The target was an HTH (helix-turn-helix) domain protein. Its binding site combined an exposed strand edge with a hydrophobic helical surface, flanked by arginine-bearing loops.

Target sequence: MVSDPASSEDSPSLQNVLDALDDANCRAILRETAEPMTANELIDACDIPKSTLYRKLELLSRASLVREQDTINPGGGRTTRYERDFDDVTISMDDEDDLSVAVKRPPRSPDERLEDIWSKMGDEL

The starting design was a minibinder of 64 residues: QELYKGKRKYAIKYKRFDKYGNLGHTEIIDYYEDGTLVSTERRKNNTVAIILYPDGTYEFIRLN

The two are predicted to dock like this:
């Protein structure tokens, strides 16, 4: 697989990833977000104050370790949920002798049929 | 412009941020009551969509 800087988001900042993973509340949020969760559900599951939750979600989002999912209903209602957005994080020394981070991401869409189609189209984008 | 004429049940919008904290791209998946899905991916210079029909056939559409 060839990395394409024009076809997907850039790799996350090493420092942002390290800061997020060093934080116990961030790790708790990641543990609870294998499936999409609302902020209120995370407050209850992680037993943390609301303001703390939003600060940690910001850390996780800047590290690209969670993604936002907005459900948009026909009547205009919107619900935001947060979902863990990585399978693996690998830290290694790169060819220039610097620490680097590589993030193995889950499929770009939750629907496996769509992901298969997107994968077939990837070389043409 | 509307890519599929059908009754939409709901939509889900995903956001992916880059290493600087800026929005890198968005994905919108429209779910239709007949089982059709329309998946749209908007990047800086490129917007593409897939219409996936209930019978498993699909169309790929380049919007720009």
């Amino acid at each position: 697989m060839v990395s394409d800087p024009a076809s997907s988001e850039d790799s996350p900042s090493l420092q942002n990833v390290l800061d997020a993973l060093d934080d116990a509340n961030c790790r708790a949020i990641l543990r609870e977000t294998a499936e999409p969760m609302t902020a209120n559900e995370l407050i209850d599951a992680c037993d943390i104050p609301k303001s703390t939750l939003y600060r940690k979600l910001e850390l996780l989002s800047r590290a690209s370790l969670v993604r936002e999912q907005d459900t948009i209903n026909p009547g205009g209602g919107r619900t935001t949920r947060y979902e863990r957005d990585f399978d693996d994080v690998t830290i290694s020394m790169d060819d220039e002798d610097d620490l680097s981070v590589a993030v193995k991401r889950p499929p770009r869409s939750p629907d496996e049929r769509l992901e298969d189609i997107w994968s077939k189209m990837g070389d043409e984008l | 412009q509307e890519l599929y004429k059908g009754k939409r049940k709901y939509a889900i919008k995903y956001k992916r941020f880059d290493k600087y904290g800026n929005l890198g791209h968005t994905e919108i998946i429209d779910y239709y009551e007949d089982g059709t899905l329309v998946s749209t991916e908007r990047r800086k210079n490129n917007t593409v969509a897939i219409i996936l029909y209930p019978d498993g056939t699909y169309e790929f559409i380049r919007l720009n």

Every structure and outcome here is a computer prediction, not a measurement. In the starting model, binder Ala11, Lys13 and Lys15, on strand 1, paired backbone to backbone with target Ile72, Asp70 and Glu68. The binder's other strands covered target Leu114, Ile117, Trp118 and Met121. Each mutant was made from and compared with the parent, meaning the best design up to that point.

## Mutant 1: Tyr14Lys

Binder Tyr14, on strand 1, lay against target Arg67 and Gln69. With Tyr14Lys, the binder was predicted to grip the target less well. The mutant could not be placed reliably, so its contacts were unknown. Losing the ring and bringing a positive charge near Arg67 may both have hurt.

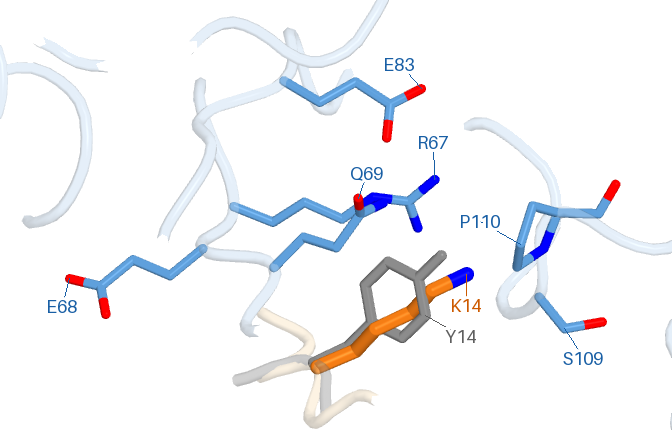
Tyr14Lys laid onto the parent's pose, with the old side chain gray, the new one orange and target residues, including Arg67 and Gln69, blue. Throughout, dashed lines are the polar contacts of just the one model drawn; some don't hold up in repeat predictions, and the text doesn't count them.

## Mutant 2: Glu27Trp

Binder Glu27, on strand 2, rested against target Arg108. Glu27Trp was evaluated for its effect on binding, and the prediction was strongly favorable. The tryptophan contacted target Asp111, Leu114, Glu115 and Trp118 and hydrogen-bonded to Glu115. Elsewhere, binder Lys15 and Phe17 gained contact with target Glu68. The large indole ring probably buried surface that glutamate could not. This mutant became the parent.

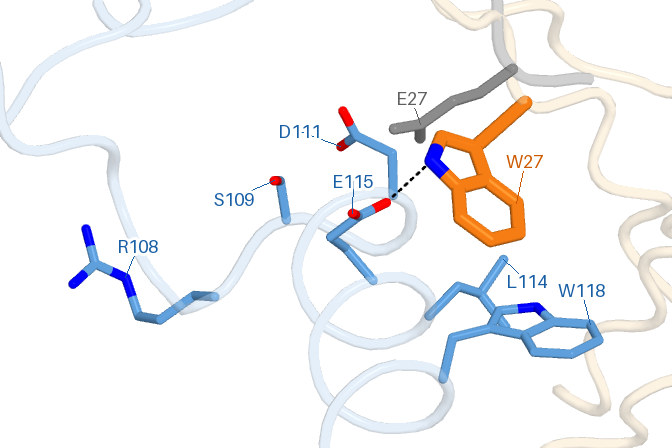
Glu27Trp with target Arg108, Asp111, Leu114, Glu115 and Trp118.

## Mutant 3: Lys19Tyr

Binder Lys19, in the loop after strand 1, hydrogen-bonded to target Ser7 and touched Pro12. The predicted affinity of Lys19Tyr was far lower than the parent's. The tyrosine instead met target Val103 and hydrogen-bonded to its backbone, while binder Lys15 lost its salt bridge to target Asp70. Accommodating the ring may have disturbed the neighboring strand.

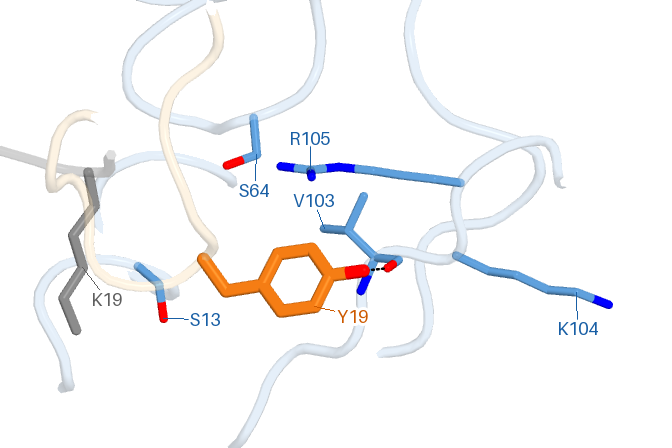
Lys19Tyr with target Ser13, Val103 and Arg105, the parent laid onto the new pose.

## Mutant 4: Leu37Lys

In the parent, binder Leu37 on strand 3 touched target Pro110. Taken on its own, Leu37Lys appeared to favor binding in the model. The lysine lay along target Asp111 and Leu114 and formed a salt bridge with Asp111. Lysine probably suited this spot because its hydrocarbon stem can pack while its tip pairs with an acid. The new parent carried Glu27Trp + Leu37Lys.

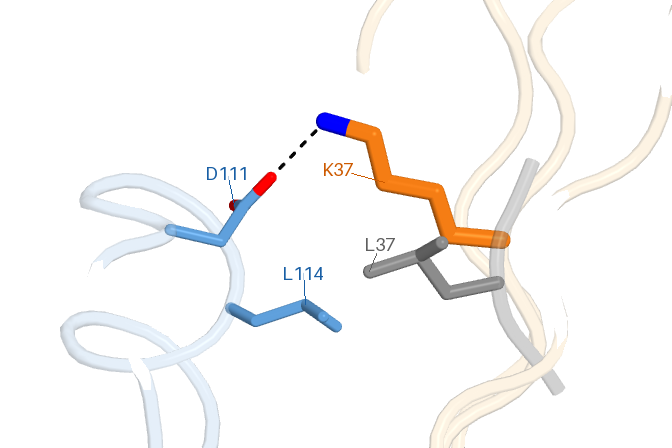
Leu37Lys with target Asp111 and Leu114, the previous parent laid onto the new pose.

## Mutant 5: Lys15His

Besides its backbone pairing on strand 1, binder Lys15 made salt bridges to target Glu68 and Asp70. With Lys15His, the binder was expected to hold the target more weakly. The backbone pairing survived, but both salt bridges disappeared. Histidine, shorter and mostly uncharged, was probably a poor partner for these acids.

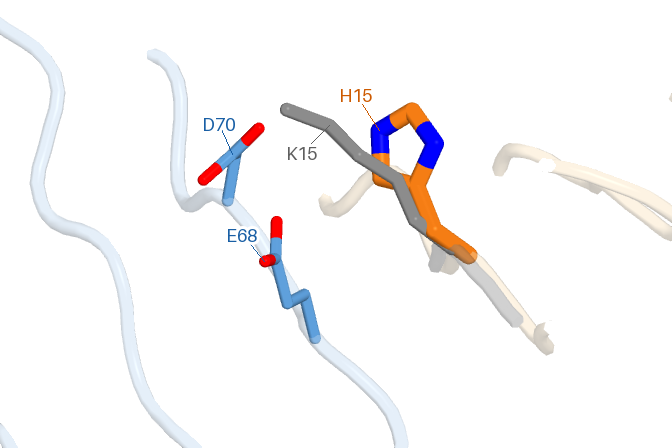
Lys15His with target Glu68 and Asp70.

## Mutant 6: Arg16Asp

Binder Arg16, on strand 1, formed a salt bridge with target Asp85, but also sat near the positive Arg67 and against Arg105. When Arg16Asp was assessed, the computed effect on binding was strongly unfavorable. The aspartate bridged to target Arg105, and the link to Asp85 was gone. Arginine's reach to Asp85 apparently mattered more than relief from the nearby like charges.

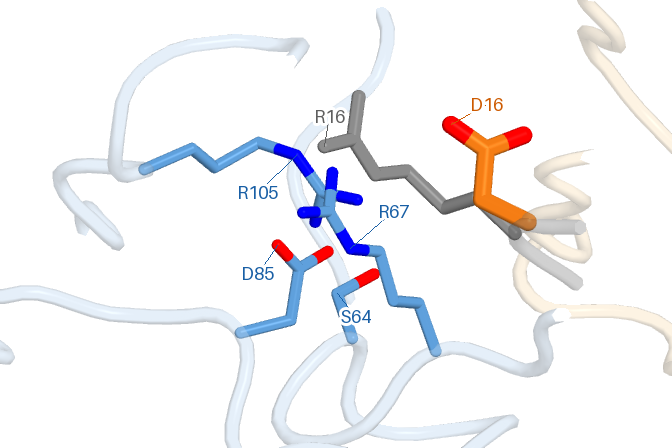
Arg16Asp with target Arg67, Asp85 and Arg105.

## Mutant 7: Tyr14Gln

Tyr14Gln replaced the binder ring that lay on target Arg67 and Gln69. Modelled affinity fell far below the parent's. Glutamine kept both contacts and added hydrogen bonds to target Gln69 and the Arg108 backbone. However, binder Trp27, which in this parent touched Arg67 and bonded to that same backbone, lost both interactions. The tyrosine ring may therefore have helped to seat the tryptophan.

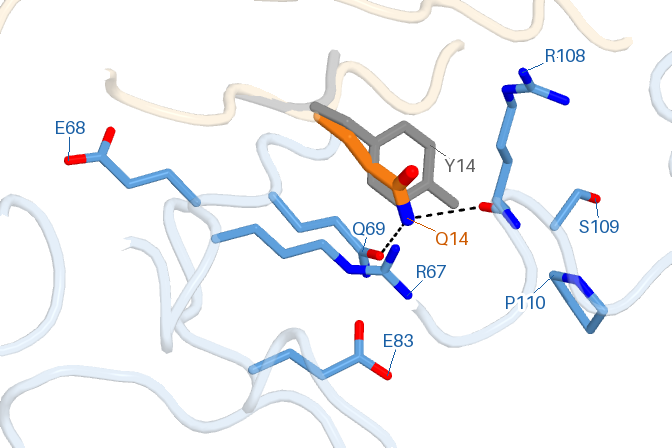
Tyr14Gln with target Arg67, Gln69 and Arg108.

## Mutant 8: Asp18Thr

Binder Asp18, in the loop after strand 1, only grazed target Ser61 and Arg62. By itself, Asp18Thr was predicted to disfavor binding strongly. No dependable model of the complex emerged, and the parent's sparse contacts did not explain the loss.

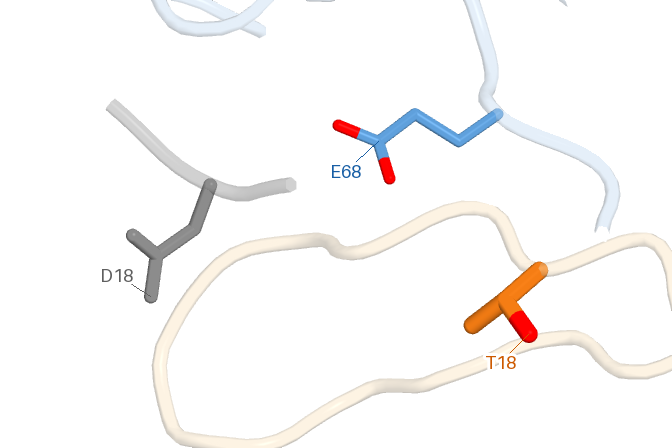
Asp18Thr laid onto the parent's pose, with target Glu68.

## Mutant 9: Tyr14Asp

Tyr14Asp put an acid where the binder's tyrosine met target Arg67 and Gln69. The predicted grip was much weaker. The aspartate formed a salt bridge with Arg67 and a hydrogen bond with Gln69, but binder Trp27 again lost contact with Arg67. Positive, neutral and negative replacements had all fallen short, suggesting that the ring's packing was what counted.

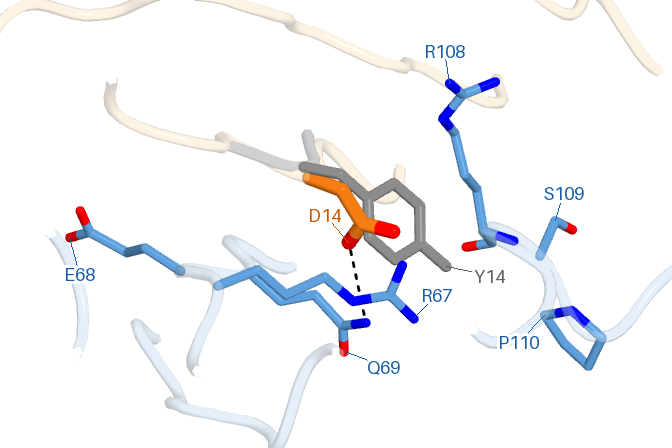
Tyr14Asp with target Arg67, Gln69 and Arg108.

## Mutant 10: Asp18Leu

Asp18Leu placed a hydrophobic side chain at the binder loop position that skimmed target Ser61 and Arg62. Its predicted effect on binding was unfavorable. The leucine reached target Glu9 and Asp10, acidic partners for a nonpolar group. Since threonine also fared poorly, aspartate may have been shaping the binder's own turn, a common role for it.

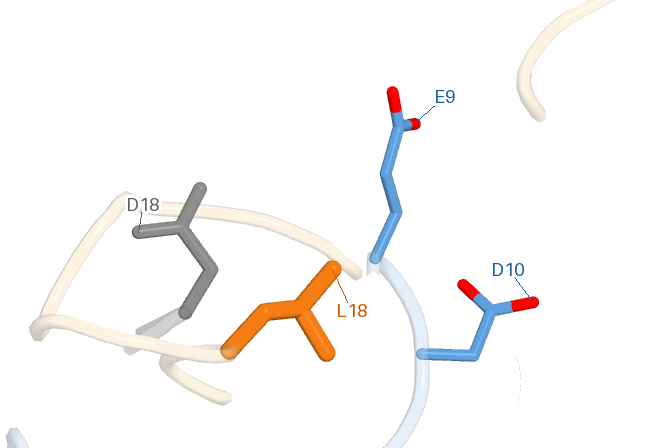
Asp18Leu with target Glu9 and Asp10.

## Mutant 11: Ile12Asn

Binder Ile12, on strand 1, made only light contact with target Gln69, Asp70 and Thr71. Ile12Asn had a lower computed affinity than the parent. The asparagine rested on Gln69 and hydrogen-bonded to Thr71, but binder Lys15 lost its salt bridge to target Glu68. Isoleucine favors strand geometry more than asparagine does, so it may have steadied the pairing.

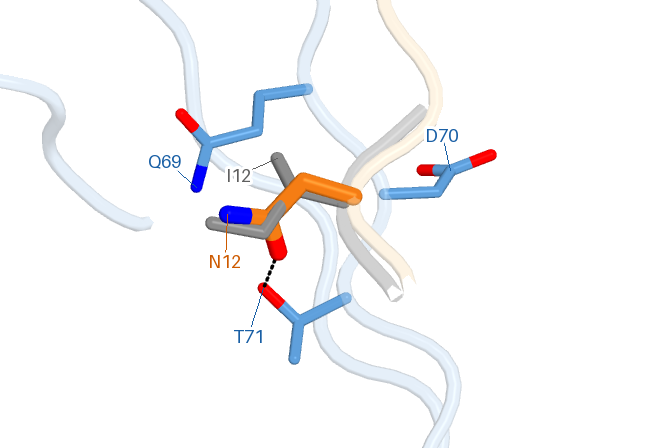
Ile12Asn with target Gln69, Asp70 and Thr71.

## Mutant 12: Trp27Ile

In this parent, binder Trp27 on strand 2 lay against target Arg67 and Arg108 and hydrogen-bonded to the Arg108 backbone. Trp27Ile alone appeared to weaken modelled binding greatly. Isoleucine found no lasting contact with the target, and binder Lys15 lost its backbone pairing and both salt bridges. Hydrophobicity was apparently not enough without the indole's size and hydrogen-bond donor.

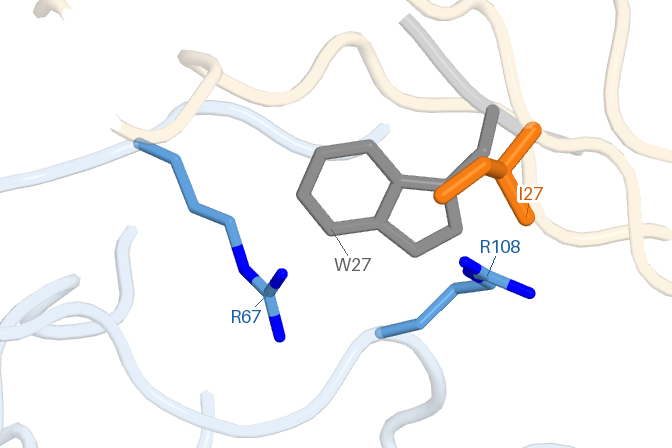
Trp27Ile with target Arg67 and Arg108.

## Mutant 13: Lys13Leu

Binder Lys13, on strand 1, paired through its backbone with target Asp70. With Lys13Leu, the binder was predicted to grip the target better. Leucine kept that pairing and added no contacts, while binder Tyr14 lost touch with target Arg67, so the contacts did not explain the gain. The parent became Lys13Leu + Glu27Trp + Leu37Lys.

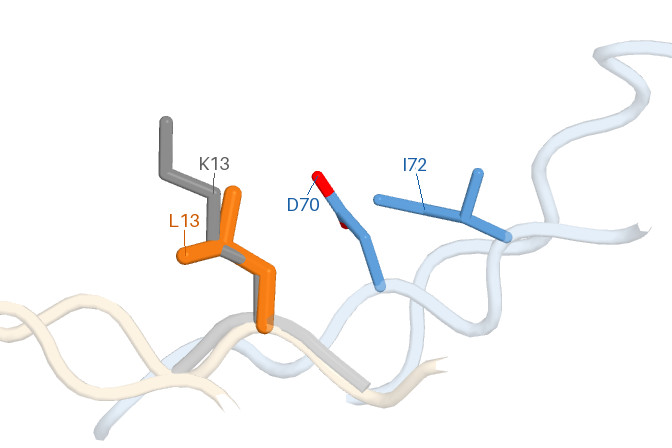
Lys13Leu with target Asp70 and Ile72.

## Mutant 14: Lys15Leu

Binder Lys15 still bridged target Glu68 and Asp70, close to the like charge of Arg78. Lys15Leu was evaluated, and the binding prediction was strongly unfavorable. The binder shifted on the target, and leucine held no stable contact, not even the backbone pairing. Removing the charge probably released an anchor for this end of the strand.

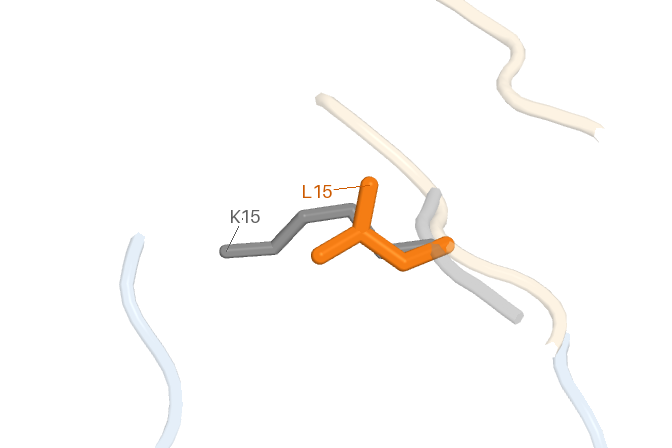
Lys15Leu, the parent laid onto the new pose, with no target residue near enough to draw.

## Mutant 15: Lys15Thr

Lys15Thr put a small polar residue in place of the binder lysine that bridged target Glu68 and Asp70. Expected affinity was far below the parent's. Threonine preserved the backbone pairing with Glu68 but neither salt bridge. Histidine, leucine and threonine all lost these bridges, pointing to a need for a long, positive side chain.

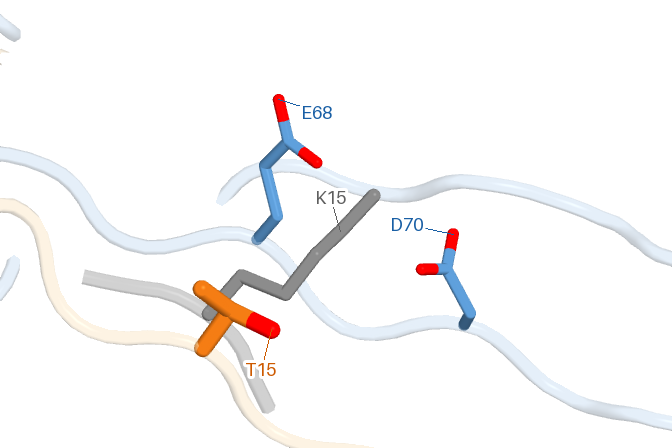
Lys15Thr with target Glu68 and Asp70.

## Mutant 16: Lys19Asp

In this parent, binder loop residue Lys19 touched target Ser13 and made a backbone hydrogen bond to Arg62. On its own, Lys19Asp appeared neutral for predicted binding. Aspartate kept both contacts and added a hydrogen bond to the Ser13 backbone. Charge seemed to matter little here, so tyrosine's penalty more likely came from its bulky ring. The parent was retained.

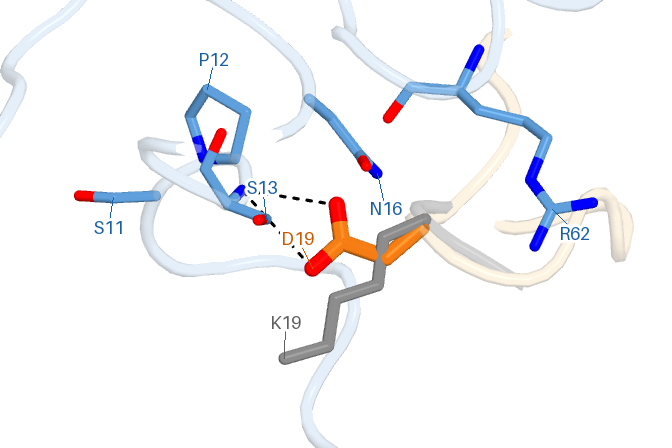
Lys19Asp with target Pro12, Ser13 and Arg62.

## The best design and its lessons

The best design was Lys13Leu + Glu27Trp + Leu37Lys. It was predicted to bind far better than the start, with a confidently modelled interface.

Final sequence: QELYKGKRKYAILYKRFDKYGNLGHTWIIDYYEDGTKVSTERRKNNTVAIILYPDGTYEFIRLN

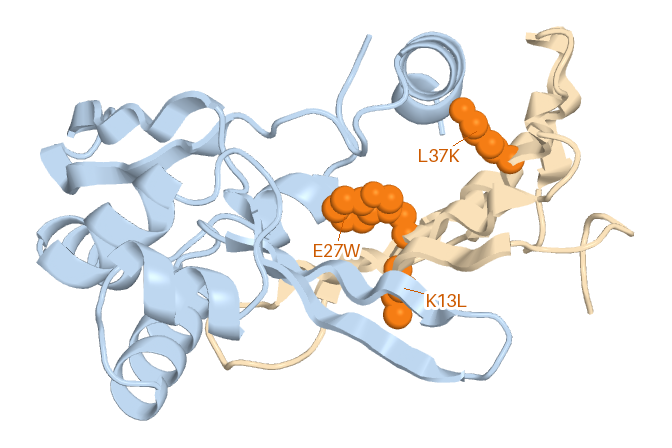
The final complex, with the target pale blue, the binder pale orange and the side chains that differ from the start as orange spheres.

The predictions favored a binder strand whose positions 11, 13 and 15 paired with the target's strand edge. Along it, they preferred strand-forming isoleucine at 12, leucine over lysine at 13, an aromatic ring at 14, lysine at 15 for target Glu68 and Asp70, and arginine at 16 for target Asp85. In the adjoining loop, aspartate was preferred at 18, while 19 accepted either charge.

Across the sheet, the largest predicted gain came from tryptophan at binder position 27, which ended up against target Arg67 and Arg108. Lysine at 37 added a partner for target Asp111. Binder Ile29, Ser39, Val48, Ile50, Leu52, Tyr58 and Phe60 supplied a mostly hydrophobic cover for the target helix, although none was varied.

The predictions argued against removing the rings at 14 and 27, giving up the long positive side chains at 15 and 16, or placing a bulky ring at 19. A new hydrogen bond or salt bridge was no guarantee of better predicted binding, especially when established contacts were lost with it.